Nanobody variants against a Bacillota thiamine phosphate synthase

A loop phenylalanine lay amid the site that this nanobody covered on thiamine phosphate synthase, a vitamin B1 biosynthesis enzyme, here from Bacillota. Nobody measured binding, and all structures and outcomes below are computed predictions.

Target sequence: MCTCSNPKILVITSRKRFEGEADFLKQIEKIAAAKPFGIVLREKDLPVKEYSELARQVRDICRSADTSLIVHSHPAVARELGIPALHMPLDALGKMSSEERKEFEVLGASCHSVEDVLRAKAFGCDYVTAGHVYATDCKPGLPPRGADFLAEVCGPAAPMPVFALGGLTPARAPEVRRAGAAGFAMMSSAMDAENPEELFRKYSESDSFSEQGMI

Starting nanobody: EVQLVESGGGLVQPGGSLTLSCAASGSISSDGNTAWYRQAPGKKRELVAGIMFGENLKYMDSVKGRFTISRDNAKNSVYLQMNSLRAEDTAVYYCAADGPGRSGFFYNLDYWGQGTLVTVSS

Modelled complex:
Amino acid sequence: MCTCSNPKILVITSRKRFEGEADFLKQIEKIAAAKPFGIVLREKDLPVKEYSELARQVRDICRSADTSLIVHSHPAVARELGIPALHMPLDALGKMSSEERKEFEVLGASCHSVEDVLRAKAFGCDYVTAGHVYATDCKPGLPPRGADFLAEVCGPAAPMPVFALGGLTPARAPEVRRAGAAGFAMMSSAMDAENPEELFRKYSESDSFSEQGMI
Amino acid sequence: EVQLVESGGGLVQPGGSLTLSCAASGSISSDGNTAWYRQAPGKKRELVAGIMFGENLKYMDSVKGRFTISRDNAKNSVYLQMNSLRAEDTAVYYCAADGPGRSGFFYNLDYWGQGTLVTVSS
Repeated sequence: MCTCSNPKILVITSRKRFEGEADFLKQIEKIAAAKPFGIVLREKDLPVKEYSELARQVRDICRSADTSLIVHSHPAVARELGIPALHMPLDALGKMSSEERKEFEVLGASCHSVEDVLRAKAFGCDYVTAGHVYATDCKPGLPPRGADFLAEVCGPAAPMPVFALGGLTPARAPEVRRAGAAGFAMMSSAMDAENPEELFRKYSESDSFSEQGMI
Repeated sequence: EVQLVESGGGLVQPGGSLTLSCAASGSISSDGNTAWYRQAPGKKRELVAGIMFGENLKYMDSVKGRFTISRDNAKNSVYLQMNSLRAEDTAVYYCAADGPGRSGFFYNLDYWGQGTLVTVSS
């Protein structure tokens, strides 16, 4: 049994980082066993039939591990598979009817500004991701927004939780939390982690360490 | 292991009020999710009201403005104030909560109470 509150970590998938589906699913098994806050199945380039097939397999893994799965961009697949949690690009979310959005017990959106956060609140989102907070080598032409951006977004978002996205490390976790973020969203570090449980623990240790004032 | 015990249900006339209470036998997560669900005869269980991340409140549309969820962490208790009750609010009401160290979305909450019956009838 866990004896303390774990960090709120959303894992965003990227199957393209793997040679094949089998290796991707093995990584999902390891991630799910580490009990993140949730797994967002984001596979933007998959046609809906292939997405649905993959989602069924990931659903079964997540159910076995008692870990939350969030469907990304495919509300029909979420309905078909009985998954009550949906994450949408914000503009796509706005094109859904109010009735359609309300079908989901959990609704999330990707945000990049205060305006985005206010729109997400108006749509009834239960959480948002906000990025990119820090510089990464993966996006050399896109400047980072920094912790000030995160603080700017988290205020208007309150009490809706914000998950910080982009360039996160355990060492940066205290700054992210001080800015007001409820948690952390990550893709490559989780996808590439040999031991997701150890990675998540480092975020927990950094958060507790900052709270207690120890190094 | 945590046990949740609901109380405060009963028979009430339309337009009346009830306060449901949910007492936890041990620690529940102060940052975790808590919720009230209900199930009417022959219907699926549905989320009535929830608290996520402390103060992130969610209500089903039909109860907005009439029901209020709250939590008292010092007393390990969750409450549902129900005002302007209607016949369609008749159901068994369940309290649910995450345990310490658990986080996630409302569905798959760790602990569930056994329920308290609310009957709204003239």

Residues are numbered sequentially along each chain, not by an antibody scheme. In the starting model, that phenylalanine, target Phe37, met binder Phe53 from CDR2 and Ser103 and Phe105 from CDR3. Binder Lys58, Asp61 and Arg102 formed salt bridges with target Asp126, Lys102 and Asp66, respectively. Each design was made from, and compared with, the best one so far, called the working design.

1. In the G101F/G104V variant, the predicted interaction with the target was greatly weakened. Binder Gly101, in CDR3, had made a backbone hydrogen bond to target Asn6, while Gly104 had grazed target Phe37. The variant could not be placed reliably on the target. Bulky side chains may have prevented a loop shape that glycine allowed, and neither change was kept.

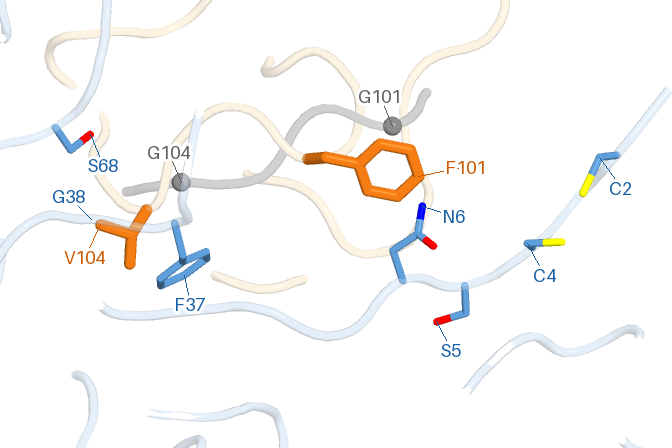
G101F/G104V, with old side chains in gray, new ones in orange and target residues, including Asn6 and Phe37, in blue. In every panel, a dashed line is a polar contact in that particular model; the discussion ignores those that don't recur across predictions.

2. K58Y/F105W amounted to a large downgrade in predicted binding. Binder Lys58, in CDR2, had paired with target Asp126 and hydrogen-bonded to the backbone of target Glu105. Binder Phe105 had rested against target Leu10, Phe37, Ile70, Val106 and Tyr127. No dependable complex emerged, and the pair was dropped. Losing the charge, crowding the hydrophobic patch, or both could have been responsible.

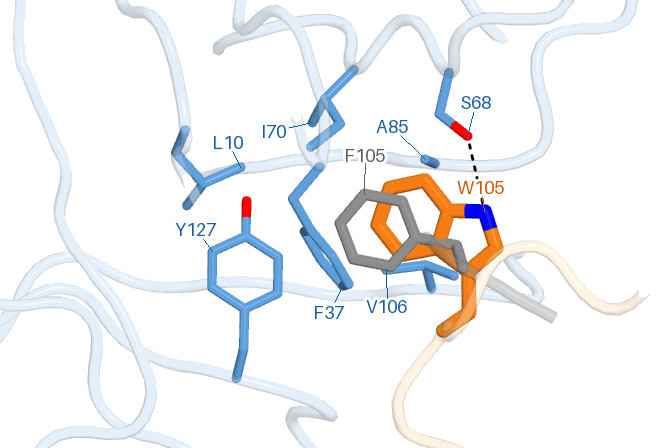
F105W near target Leu10, Phe37, Ile70, Val106 and Tyr127.

3. The F53Y/K58H variant looked, in the prediction, like a far worse binder than the working design. Binder Phe53 had lain against target Lys8, Phe37, Pro161 and Phe163. Tyrosine added a hydroxyl that this mostly nonpolar surface might not accommodate, and a short, largely neutral histidine would be a poor substitute in the salt bridge. The variant's placement was too uncertain to check either idea, and it was discarded.

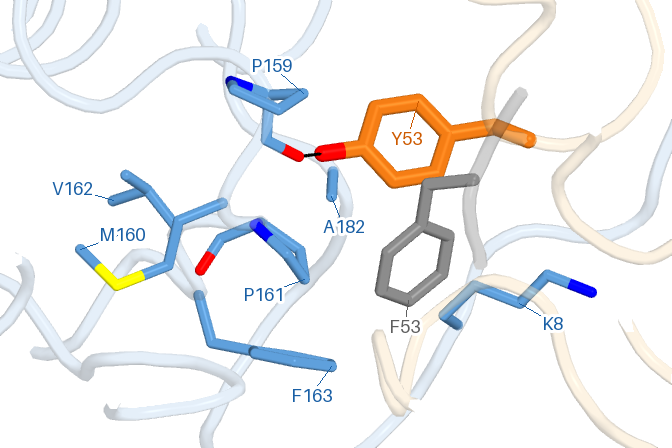
F53Y near target Lys8, Pro161, Phe163 and Ala182.

4. The computed binding outcome for G101Y/F105Y was a heavy loss. These CDR3 changes replaced the glycine that had bonded to target Asn6 and added a polar group to the ring facing target Leu10 and Ile70. Loop strain or a buried hydroxyl was plausible, but there was no trustworthy arrangement to inspect. The starting sequence remained the working design.

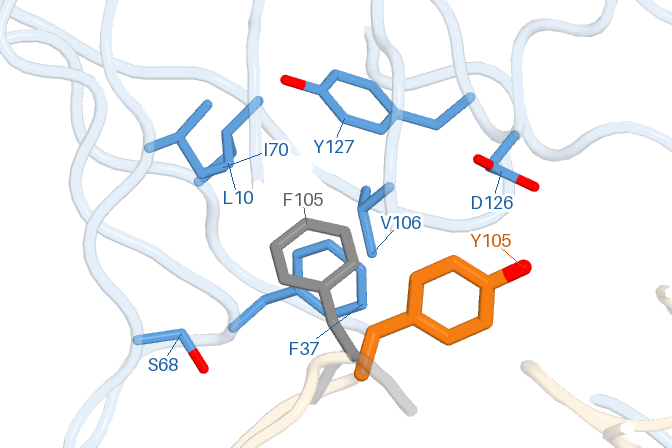
F105Y near target Leu10, Phe37, Ile70 and Tyr127.

5. The F105L/Y107I variant roughly kept its predicted affinity. Binder Leu105 still met target Phe37, Ile70 and Val106, adding Ser68 but losing Leu10 and Tyr127. Binder Tyr107 had touched target Ser68, Pro84 and Ala85 and hydrogen-bonded to the Leu69 backbone, whereas isoleucine retained only Pro84. Binder Asn56 and Ser103 also lost packing. Neither CDR3 ring seemed essential, although the changes were not adopted.

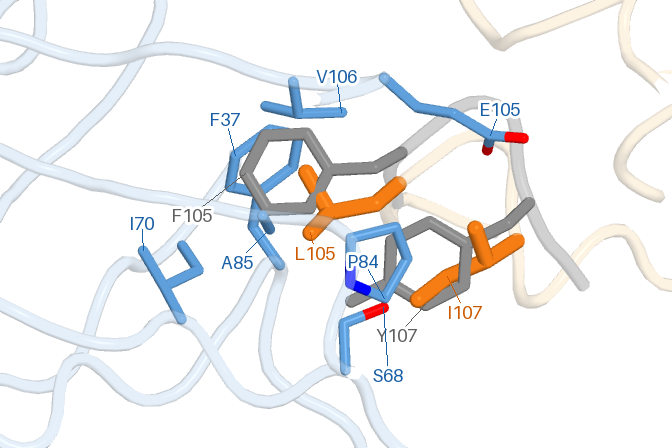
F105L/Y107I near target Phe37, Ser68, Ile70 and Pro84.

6. With E55A/Y107I, the modelled interaction was about preserved. Binder position 55, in CDR2, only brushed target Pro159 as either glutamate or alanine. Binder Ile107 leaned on target Ser68 and Pro84 without tyrosine's hydrogen bond, again suggesting that a smaller hydrophobic group could serve there. The working design stayed the same.

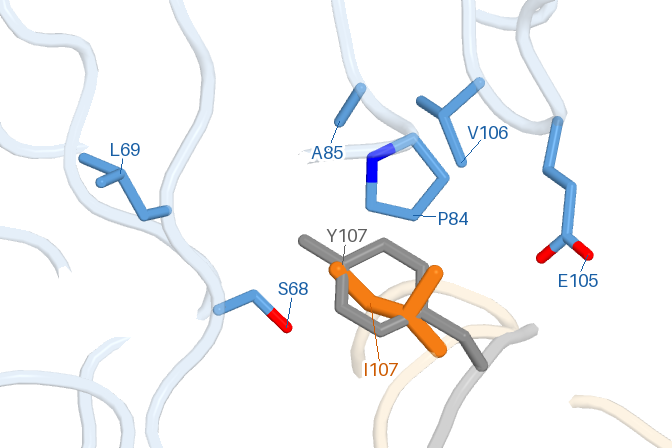
Y107I near target Ser68, Leu69, Pro84 and Ala85.

7. P100F/G104Y was a downgrade to expected binding. In CDR3, Pro100 had lightly touched target Cys4, and phenylalanine found no lasting partner. Binder Tyr104 made fuller contact with target Phe37 than glycine had. The contacts alone did not explain the decline, which may have reflected an altered loop shape. Both changes were left behind.

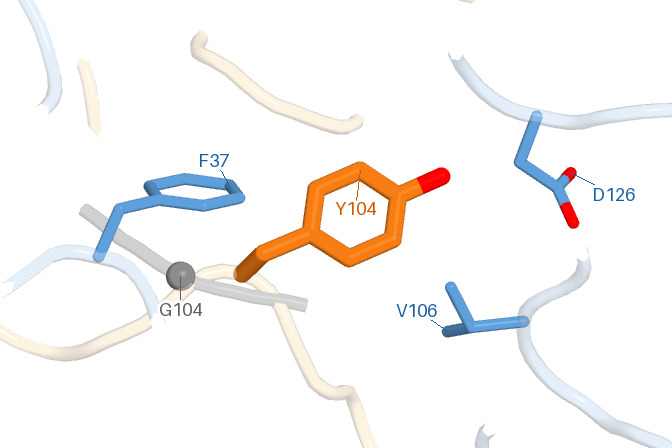
G104Y near target Phe37, Val106 and Asp126.

8. The S103T/F105L variant was predicted to be a better binder than the working design. Binder position 103 shifted its packing from target Phe37 to Lys8. Leu105 gave up target Leu10 and Tyr127 but sat against Phe37, Ser68, Ile70 and Val106, and its backbone hydrogen-bonded to Ser68. Binder Asn108 gained a bond to the backbone of target Thr67. CDR3 may have fitted this target loop more closely, though neither change was tested alone. Both were carried forward.

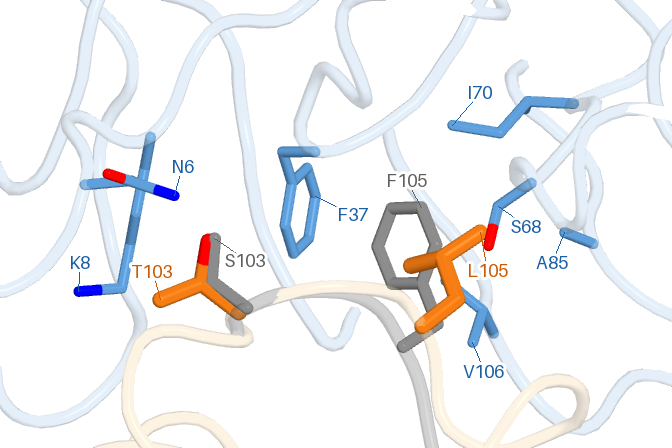
S103T/F105L near target Lys8, Phe37, Ser68 and Ile70.

9. Against the new working design, the predicted outcome for G104S/L105P was a large gain. Binder Ser104, like glycine, hardly engaged target Phe37. Pro105 kept target Phe37 and Ser68 but lost Ile70, Val106 and the backbone hydrogen bond, and binder Asn108 lost its bond to target Thr67. In CDR2, Met52 gained packing against target Pro161, Phe53 reached target Ala182, and Asn56 bonded to the backbone of target Asp126. Proline restricts the backbone, so the pair may have steadied CDR3 in a shape that seated CDR2 better. Both entered the working design.

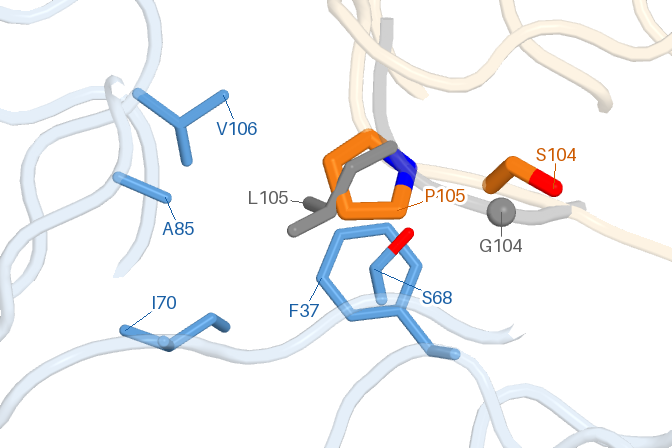
G104S/L105P near target Phe37, Ser68, Ile70 and Val106.

10. The F53I/Y107G variant lost much of its predicted affinity. Binder Phe53 had spanned target Lys8, Phe37, Pro161, Phe163 and Ala182, while Tyr107 had covered target Ser68, Pro84 and Ala85. No clear binding mode remained. Branched isoleucine may have been a poor replacement for the flat ring, and glycine left no side chain to pack. The pair was rejected.

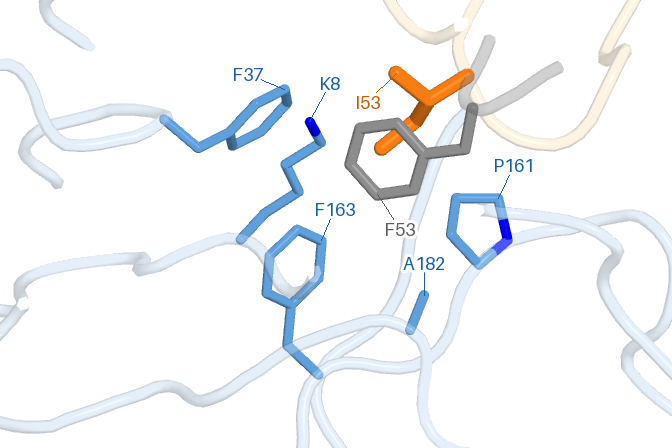
F53I near target Lys8, Phe37, Pro161 and Phe163.

11. In the F106R/N108S variant, the computed interaction was sharply weakened. In CDR3, Phe106 had only skimmed target Glu105 and Val106, and Asn108 had hydrogen-bonded to target Ser68. The variant had no well-defined position, and those modest contacts hardly explained so large a loss. Binder Phe106 may have supported its own loop. Neither change was retained.

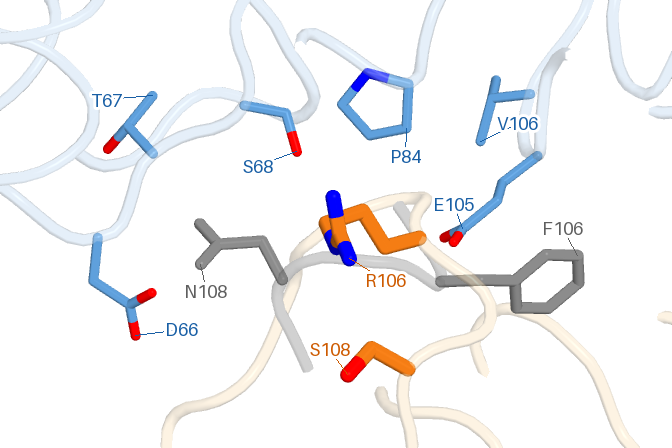
F106R/N108S near target Asp66, Ser68, Glu105 and Val106.

12. N33F/M52W counted as a downgrade to predicted binding. Asn33, in CDR1, had grazed target Phe37, and phenylalanine made no stable contact. Binder Trp52 kept methionine's contacts with target Asp126 and Pro161 and added Phe37 and Tyr127, and binder Phe106 also gained packing. However, framework Tyr37 and Leu47 lost hold of target Glu105. The added bulk may have tilted the nanobody away from that residue, and the variant was set aside.

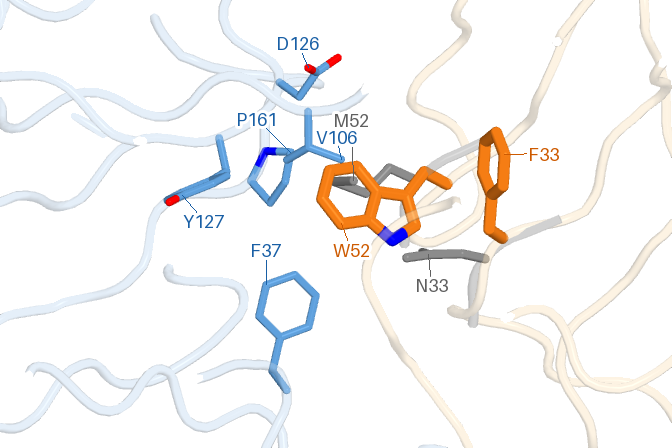
N33F/M52W near target Phe37, Asp126, Tyr127 and Pro161.

13. As modelled, F53W/Y107L looked like a much worse binder than the working design. It could not be positioned with confidence and was not kept. Tryptophan may have been too large for the space binder Phe53 occupied by target Pro161 and Phe163. Leucine also removed the hydroxyl at binder position 107, though the earlier tolerance of isoleucine there pointed tentatively toward position 53.

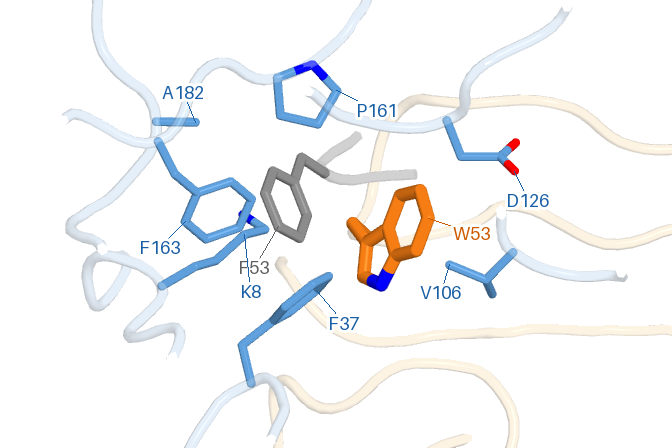
F53W near target Lys8, Phe37, Pro161 and Phe163.

14. For F53D/K58F, the expected binding outcome was a severe loss. Aspartate put a charge where the binder's ring had met mostly hydrophobic target residues, and phenylalanine removed the charge that had paired with target Asp126. Either mismatch could explain why no convincing complex was predicted. The working design stood.

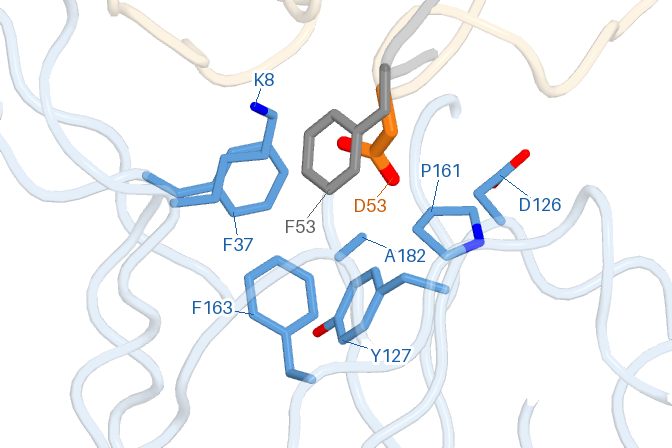
F53D, with the variant laid onto the earlier design's pose, near target Lys8, Phe37, Pro161 and Phe163.

15. The N56Y/T103S variant gained predicted affinity. Binder Asn56 had bonded to the backbone of target Asp126 and lain along Pro159, Met160 and Pro161. Tyrosine kept that stretch and both packed against and hydrogen-bonded to Asp126, a plausible fit for a ring with a polar tip. Binder Ser103 kept target Lys8 but lost Phe37, which binder Met52 now reached. Binder Tyr107 gained target Glu105 and Val106 but lost its bond to Leu69, and binder Arg102 lost its salt bridge. The two changes were kept, with their contributions unresolved.

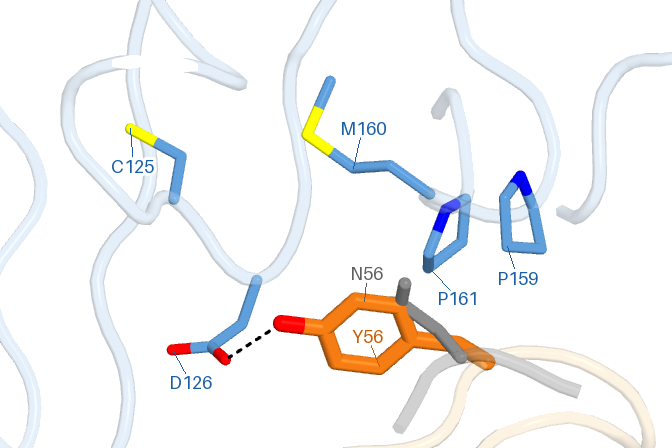
N56Y near target Asp126, Pro159, Met160 and Pro161.

Design 15 was the best overall, with a confidently modelled interface and far better predicted binding than the start. Its net changes were N56Y/G104S/F105P, since position 103 had returned to serine.

Final nanobody: EVQLVESGGGLVQPGGSLTLSCAASGSISSDGNTAWYRQAPGKKRELVAGIMFGEYLKYMDSVKGRFTISRDNAKNSVYLQMNSLRAEDTAVYYCAADGPGRSSPFYNLDYWGQGTLVTVSS

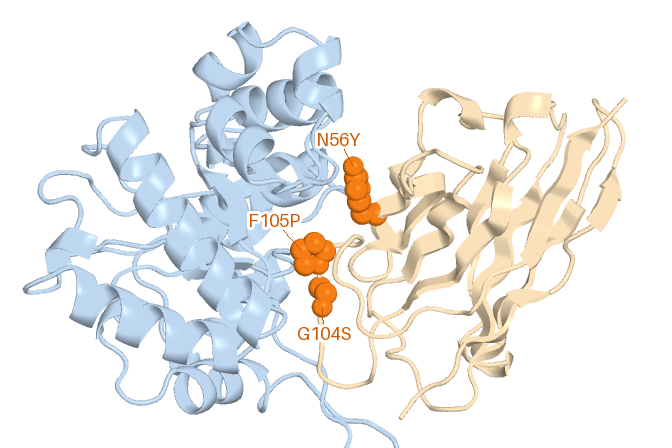
The final complex, with the target in pale blue, the binder in pale orange and the N56Y/G104S/F105P side chains as orange spheres.

The predictions favored a CDR2 with Met52 and Phe53 against target Phe37 and Pro161, Tyr56 along target Pro159 to Pro161, and a positive Lys58 beside target Asp126. In CDR3 they favored compact residues, with serine or threonine at 103 and the Ser104–Pro105 pair by target Phe37. Binder position 107 accepted tyrosine or, in the starting background, isoleucine against target Pro84. Polar contacts completed the interface, including binder Tyr37 to target Glu105, binder Asp61 to target Lys102 and binder Asn108 to target Ser68.

Because changes came in pairs, advice on single positions remains an inference. The predictions disfavored every design that replaced binder Phe53 or Lys58, put a bulky residue at 101 or 104, or enlarged 52 or 105, as well as the one that replaced Phe106 and Asn108. Extra packing alone did not bring better predicted binding at this site.